Reading a nanobody interface with lysozyme M1

The starting design is a 121-residue nanobody modelled against lysozyme M1, a 1,4-beta-N-acetylmuramidase from Bacillota. All structures and binding outcomes here are computed rather than measured, and they may be mistaken.

Target sequence: MSNFKVVDISAWQENLNWQALKRANIKGVIIKIGEYYHLDDMFITHVNNAVAYNLPYGIYYYAHAATIDEAINEANWVDMQIKTYLNGQNPPLGIWYDAEDISMLKYNINVAYMIGNFINRLNELNYNYVGLYSSYNWLINIIDLNLLADYVPIWTAQYYHENSFKLKYPNRICKIWQYTNCEQIDDIYLDCNIYYE

Starting nanobody: EVQLLESGGGEVQPGGSLRLSCAASGFTFSIRNMHWYRQAPGKQREWVSTIYAGGGTDYASSVKGRFTISRDNAKNTLYLQMSSLRAEDTAVYYCAKDGYNRESNTLTPYWGQGTLVTVKP

Folding the sequences together gives this model.
């Protein structure tokens, strides 16, 4: 029933003050695992710190797939990293496909096909908490949501006073709202999110 | 291969309760997310609730607080406890599993045959 704050982090947060996250009532983190089949430089460090500070974590992959086969390859790569660095364990706050980059539009293939095939491949590999991150603009104007089952969790980004996606699509599972990219915690600015329980 | 067999539907008075069951086979039940959907006469099938393999739950706003999804992994069975039933809850209720349709390249649930719930006016 109670919503909580999470931050999303990557190599851009080399000197993150984890005590300051706890003081700011941050209850979890979502960590960039990689892009272009390259592990994010801080992925292992951030996972280790999340565990050490008893913060549940999720992961996200920054997508570049412009074909269905590329999306399946991205999912297989993510699985390999989870097996290698996370002992095959599902991230408690999910696996998120970050679909926002214009490279995905390169061949005019419906982006929902890449999203659906990434999610399906991870489901086949027994990862069951797999969702879609995107901007409100992409969710409304670019991604054909009708090709993604109603149970697919959504992480929407919209820096606004209300969550317009959740209001517009009340029968979708909107799990996370990135409401700012400039929440000040200690001496740095972070992407901050509401995680809906 | 995948089989989802719903039961427990029937007629009930407004404000009453029913418990639906779904017997699952043909896959490893304990590691899959499971869902309930419903279809009222003349309407499109709509999502009702999800239970994740890890035990978390999500509900459509129209049923939250009245319906409870649960699972028994030892029995490969999904449940929907419905209470405070209303006329608008009258529908065929479907058990559903995560699915993918390779012909259409869409995420599409695997469906059971459904069980009818009728809330008398």
């Amino acid at each position: 029933m109670s919503n909580f704050k999470v931050v999303d982090i990557s190599a851009w947060q080399e000197n993150l003050n984890w005590q300051a996250l706890k003081r700011a009532n941050i209850k979890g983190v979502i960590i960039k695992i990689g892009e272009y089949y390259h592990l994010d430089d801080m992925f292992i460090t951030h996972v280790n710190n999340a565990v050490a500070y008893n913060l549940p974590y999720g992961i996200y992959y920054y997508a570049h797939a412009a074909t269905i086969d590329e999306a399946i390859n991205e999912a297989n790569w993510v699985d390999m990293q989870i097996k290698t660095y996370l002992n095959g364990q599902n991230p408690p706050l999910g696996i998120w496909y970050d679909a926002e980059d214009i490279s995905m539009l390169k061949y005019n293939i419906n982006v929902a096909y890449m999203i659906g095939n990434f999610i399906n491949r991870l489901n086949e590999l027994n990862y069951n908490y797999v969702g879609l991150y995107s901007s409100y603009n992409w969710l409304i104007n670019i991604i054909d949501l009708n090709l993604l089952a109603d149970y697919v969790p959504i992480w929407t980004a919209q820096y606004y006073h209300e969550n317009s996606f959740k209001l517009k699509y009340p029968n979708r599972i909107c799990k996370i709202w990135q409401y700012t990219n400039c929440e000040q915690i200690d001496d740095i600015y972070l992407d901050c999110n509401i995680y809906y329980e | 291969e995948v089989q989802l067999l719903e039961s427990g539907g029937g007629e009930v008075q407004p404000g009453g309760s029913l418990r639906l069951s779904c017997a699952a086979s043909g896959f490893t039940f304990s590691i899959r997310n499971m869902h309930w959907y419903r279809q009222a006469p003349g309407k499109q099938r709509e999502w009702v609730s999800t239970i994740y393999a890890g035990g978390g739950t999500d509900y459509a706003s129209s049923v939250k607080g009245r319906f409870t999804i649960s699972r028994d992994n030892a029995k490969n069975t999904l449940y929907l406890q419905m209470s405070s039933l209303r006329a608008e809850d009258t529908a065929v209720y479907y058990c559903a599993k995560d699915g993918y349709n390779r012909e259409s390249n869409t995420l599409t649930p695997y469906w059971g045959q459904g069980t009818l719930v009728t809330v008398k006016p």

Residues are numbered sequentially along each chain, not by an antibody scheme. The nanobody's CDR3 loop lies against the target helix bearing Asn117 and Asn120 and reaches target Tyr151. CDR1 meets the target loop around Asn128, while CDR2 and the framework touch target Ile173. Each trial makes one mutation in the running best nanobody, initially the starting design.

Does p.Tyr52Leu tend to improve or spoil binding? Prediction: it spoils it badly. In CDR2, Tyr52 only grazes target Pro153 and Ile173, yet the leucine variant has no reliable pose. Such light contacts do not explain so large a loss.

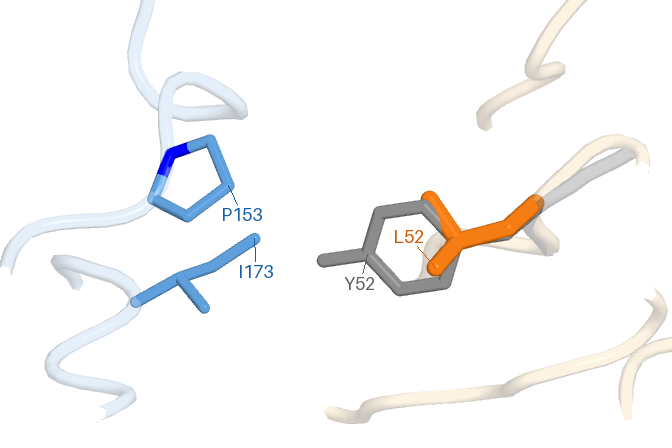
The p.Tyr52Leu site beside target Pro153 and Ile173, with the old side chain gray, the new one orange and target residues blue. Here and below, any dashes link polar atoms that lie close in one sampled model; only those that persist from model to model count as bonds in the text.

Does p.Leu107Val weaken or strengthen binding? Prediction: it weakens it. Leu107 in CDR3 rests against target Gly116, Ile119 and Asn120, with a backbone hydrogen bond to target Leu147. The variant cannot be placed with confidence, perhaps because the shorter valine falls short of the helix.

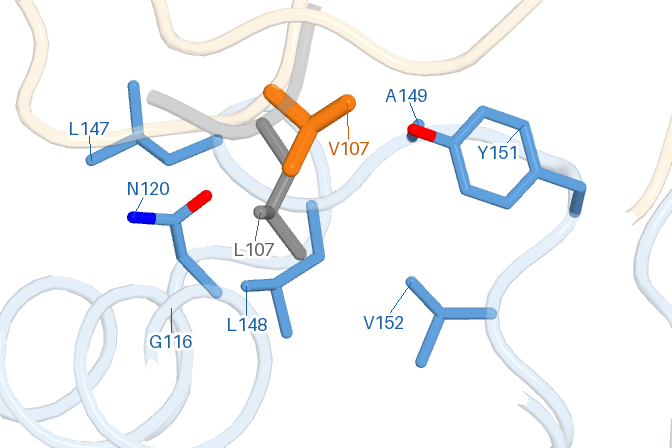
The p.Leu107Val site near target Gly116, Asn120 and Leu147.

Is p.Gly99Arg better, worse or the same as the running best? Prediction: far worse. The backbone of Gly99 in CDR3 hydrogen-bonds to target Tyr151. Arginine yields no dependable pose, suggesting that this close approach needs glycine's small size or flexibility.

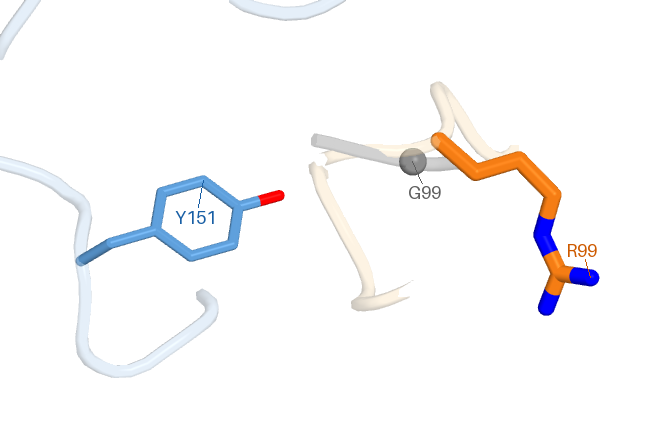
The p.Gly99Arg site beside target Tyr151.

Would p.Leu107Ala improve binding or spoil it? Prediction: it spoils it severely. No convincing complex emerges. Alanine removes more of this CDR3 side chain than valine does, and the larger loss fits a need for nonpolar bulk against target Gly116, Ile119 and Asn120.

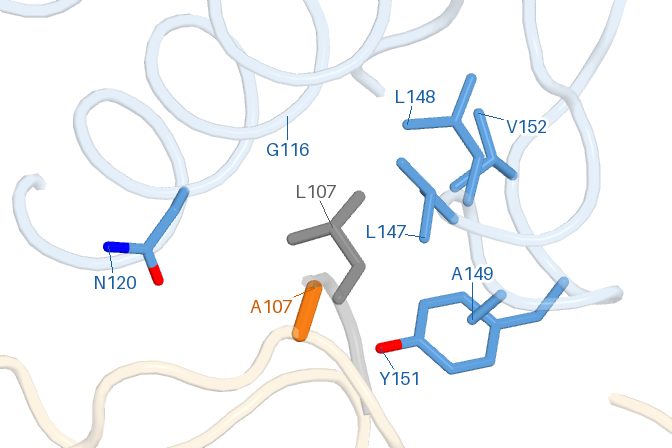
The p.Leu107Ala site near target Gly116, Asn120 and Leu147.

Does binding weaken or strengthen with p.Asn33Glu? Prediction: it weakens greatly. Asn33 in CDR1 sits against target Asn128 and hydrogen-bonds to its backbone. Glutamate is longer and charged, and its side chain cannot donate a hydrogen bond, which may be why the variant finds no settled position.

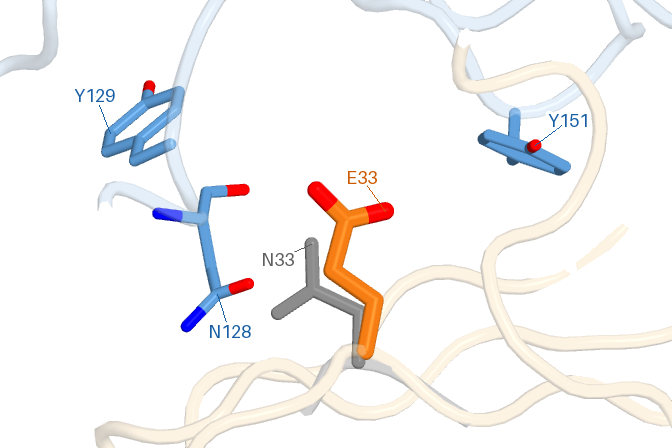
The p.Asn33Glu site with target Asn128, Tyr129 and Tyr151.

How does p.Tyr100Phe compare with the running best? Prediction: better, and it is carried forward. Tyr100 in CDR3 touches target Asn117 and Asn120 and hydrogen-bonds to the former. Phenylalanine, lacking the hydroxyl, keeps only the Asn120 contact.

Meanwhile, binder Asn105 gains a hydrogen bond to target Asn117, and binder Tyr37 and Asp58 gain packing against target Asp150 and Lys175, respectively. The ring seems to be the useful part, and the benefit may come from these adjustments around it.

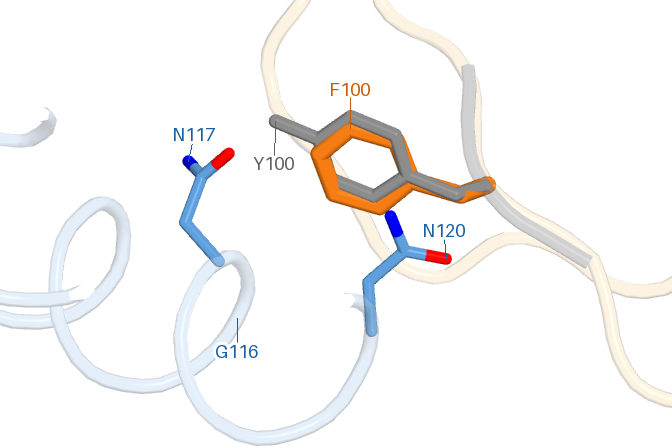
The p.Tyr100Phe site with target Gly116, Asn117 and Asn120.

Does p.Thr106Asn help or harm binding? Prediction: it does considerable harm. Thr106 in CDR3 leans on target Leu147, whereas the variant has no trustworthy pose. Threonine's methyl group probably suits this nonpolar neighbor better than an amide does.

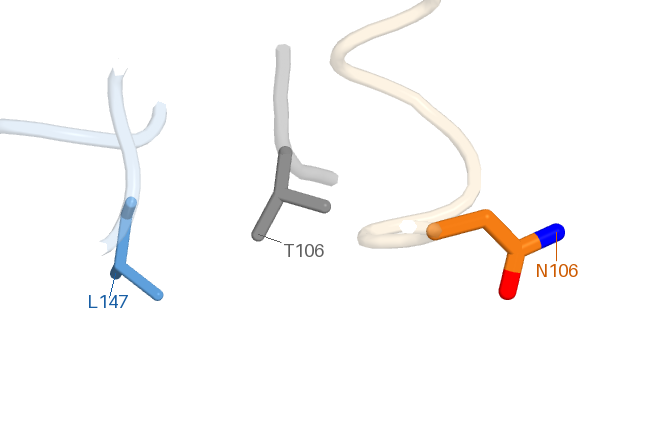
The p.Thr106Asn site beside target Leu147.

Will p.Phe100Ser weaken or strengthen binding? Prediction: it weakens it sharply. The CDR3 ring lying against target Asn120 is gone, and the placement becomes uncertain. Since both tyrosine and phenylalanine support a pose, serine likely offers too little surface.

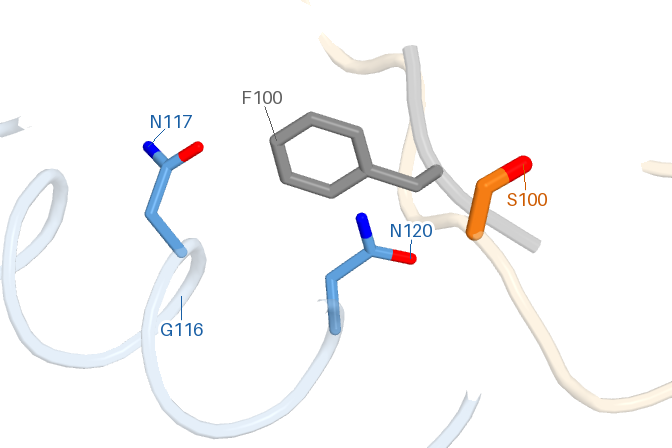
The p.Phe100Ser site with target Gly116, Asn117 and Asn120.

Is binding better, worse or unchanged with p.Thr106Asp? Prediction: much worse. As with asparagine, threonine's contact with target Leu147 gives way to an unreliable pose. Both results suggest that a strongly polar tip, charged or neutral, fits poorly here.

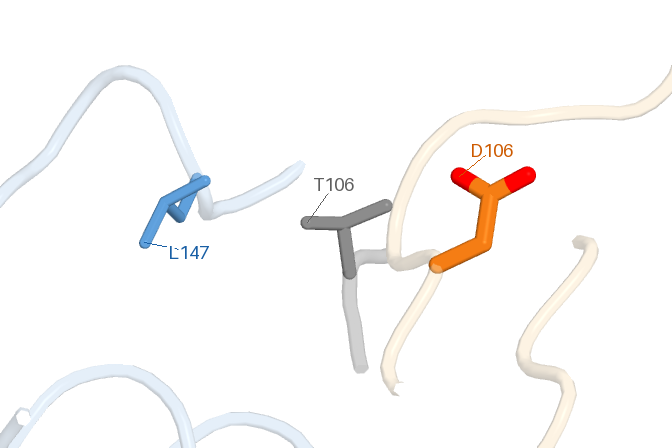
The p.Thr106Asp site beside target Leu147.

Does p.Asn105Arg tend to improve or spoil binding? Prediction: it spoils it badly. Asn105 in CDR3 touches target Tyr113 and now hydrogen-bonds to target Asn117. The variant lacks a credible pose, possibly because long, charged arginine cannot fit where the compact amide does.

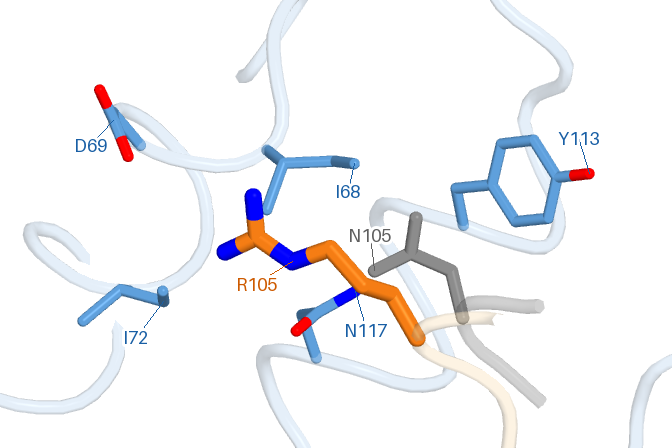
The p.Asn105Arg site near target Ile68, Tyr113 and Asn117.

With binder Phe100 in place, does p.Leu107Ala weaken or strengthen binding? Prediction: it again weakens it greatly. Here Leu107 touches target Leu148 and Ala149 as well as Gly116, Ile119 and Asn120, and makes backbone hydrogen bonds to target Leu147 and Ala149. Alanine gives no secure placement and presumably cannot fill this space.

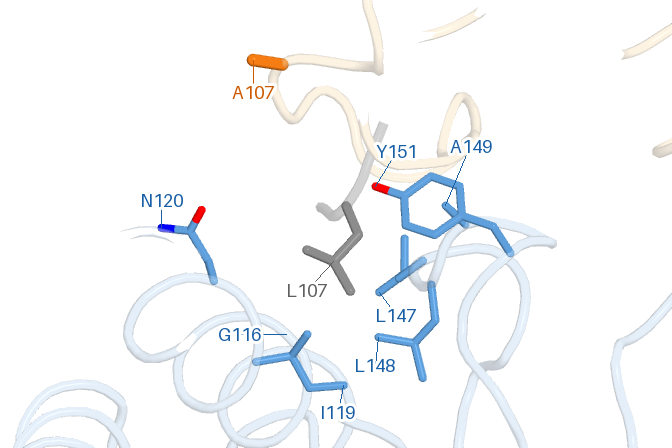
The p.Leu107Ala site near target Gly116, Ile119, Asn120 and Ala149.

Is p.His35Pro better, worse or the same as the running best? Prediction: far worse. His35 in CDR1 lies against target Tyr151, and the proline variant cannot be reliably positioned. Proline removes both an aromatic ring and a backbone hydrogen-bond donor, so it may disturb the nanobody's fold as well as the contact.

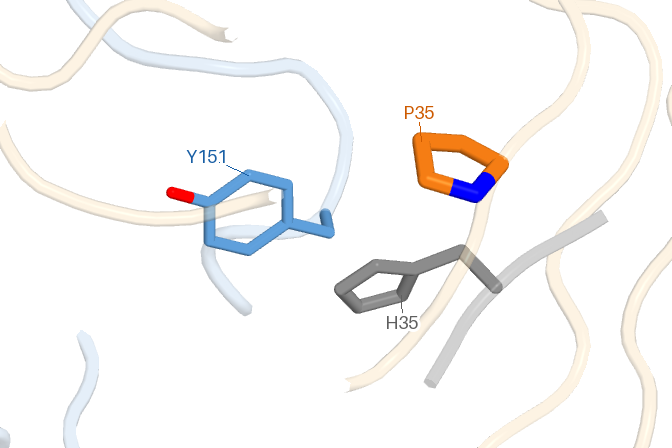
The p.His35Pro site beside target Tyr151.

Would p.Tyr52Thr help or harm binding? Prediction: it harms it severely. Tyr52 merely brushes target Asn128, Pro153 and Ile173, yet threonine, like leucine, leaves the pose unresolved. The ring might support the shape of the binding loops, but the contacts do not establish this.

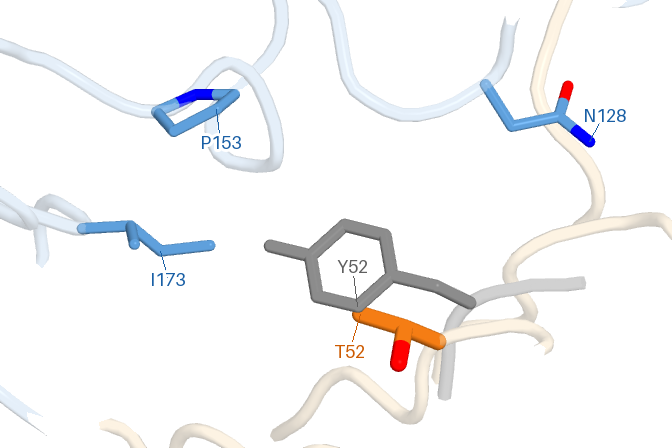
The p.Tyr52Thr site with target Asn128, Pro153 and Ile173.

Does p.Asp98Leu weaken or strengthen binding? Prediction: it weakens it sharply. Asp98 in CDR3 contacts target Tyr151, while leucine produces no convincing complex. A nonpolar group can suit an aromatic neighbor, so aspartate may have another role, such as shaping the loop.

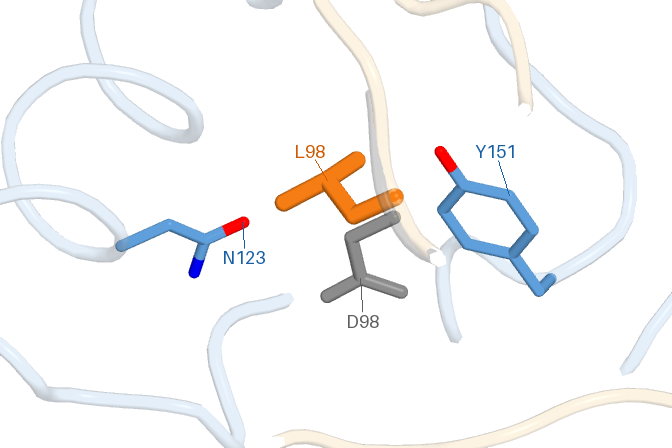
The p.Asp98Leu site with target Asn123 and Tyr151.

Is p.Asn33Glu better, worse or neutral now that the binder carries Phe100? Prediction: much worse. Asn33 still touches target Asn128 and bonds to its backbone, and glutamate again leaves no dependable pose. The apparent preference for a short, neutral amide holds in both backgrounds.

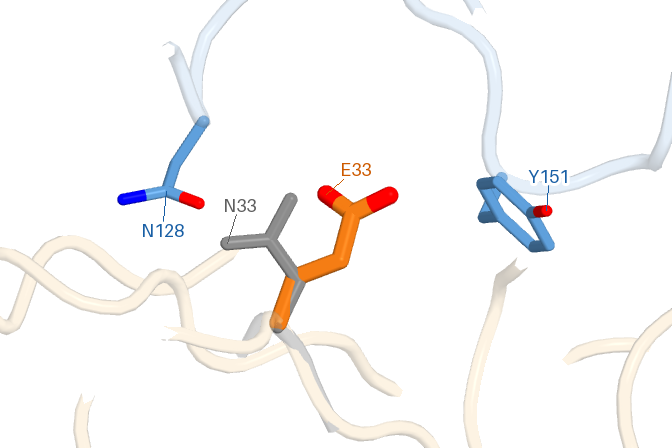
The p.Asn33Glu site with target Asn128 and Tyr151.

Does p.Ile31Ser tend to improve or spoil binding? Prediction: it improves it, and joins Phe100 in the running best. Ile31 in CDR1 only skims target Asn126 and Asn128, whereas Ser31 makes a backbone hydrogen bond to Asn128, as isoleucine does in the starting design. A small polar residue may settle more easily beside these amides.

Elsewhere, binder Asn105 gains contact with target Ile68, while binder Leu107 loses packing against target Leu148 and Ala149, and binder Pro109 against Ala149. The benefit therefore cannot be pinned on one bond.

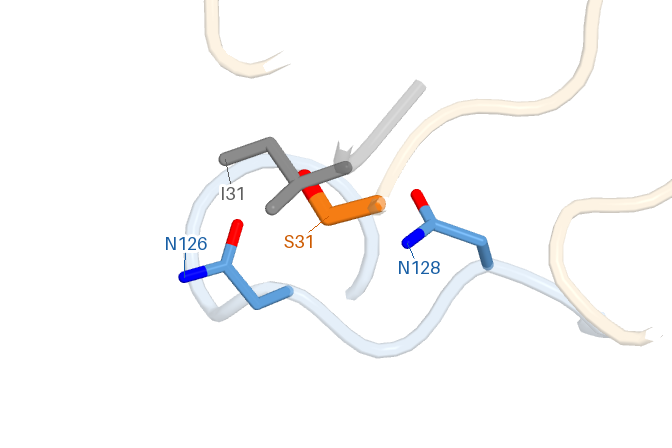
The p.Ile31Ser site with target Asn126 and Asn128.

Will p.Leu107Ser weaken or strengthen binding? Prediction: it weakens it greatly. Leucine's fit against target Gly116, Ile119 and Asn120 gives way to an uncertain pose. Small, polar serine probably lacks the reach that valine and alanine also lack.

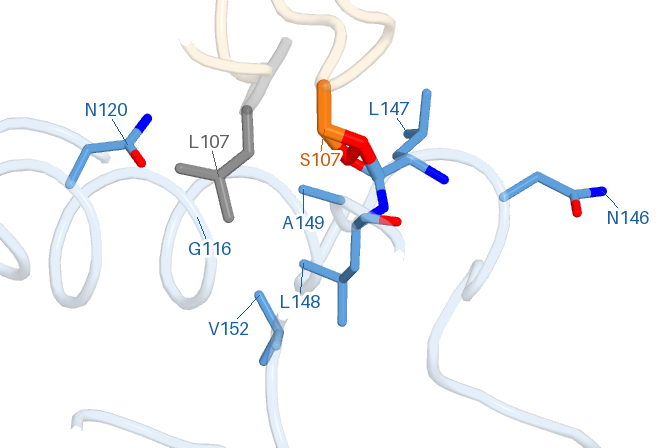
The p.Leu107Ser site near target Gly116, Asn120 and Leu147.

Is p.Arg102His better, worse or the same as the running best? Prediction: about the same, so arginine stays. Arg102 in CDR3 forms a salt bridge with target Glu124, while histidine makes no consistent target contact. That charge pair appears to contribute little.

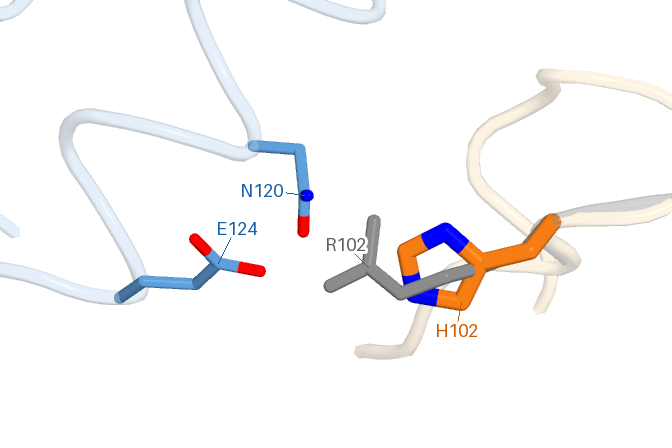
The p.Arg102His site with target Asn120 and Glu124.

The overall best design carries p.Ile31Ser and p.Tyr100Phe. Its predicted binding is far better than that of the start, with moderate confidence in the modelled interface.

Final nanobody: EVQLLESGGGEVQPGGSLRLSCAASGFTFSSRNMHWYRQAPGKQREWVSTIYAGGGTDYASSVKGRFTISRDNAKNTLYLQMSSLRAEDTAVYYCAKDGFNRESNTLTPYWGQGTLVTVKP

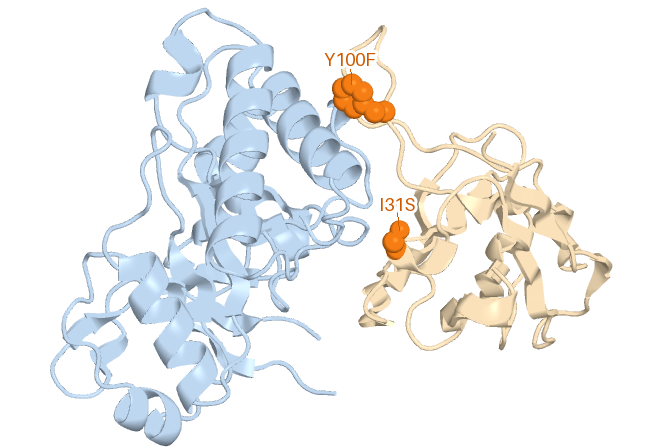
The final complex, with the target pale blue, the binder pale orange and the side chains of binder Ser31 and Phe100 as orange spheres.

Against the target's helices, the predictions favor close packing from CDR3: a full-length leucine at 107, an aromatic ring at 100 (preferably phenylalanine), a compact amide at 105 and threonine at 106. Beside target Asn128, they favor small, neutral polar residues, binder Ser31 and Asn33. Around target Tyr151, they favor keeping binder His35, Asp98 and Gly99, and near target Pro153, binder Tyr52.

The changes to avoid, on these predictions, are shrinking binder positions 52, 107 or the ring at 100, putting long charged side chains at 33, 99 or 105, making 106 more polar, and placing proline at 35 or leucine at 98. Position 102 appears more forgiving, accepting histidine despite the lost salt bridge.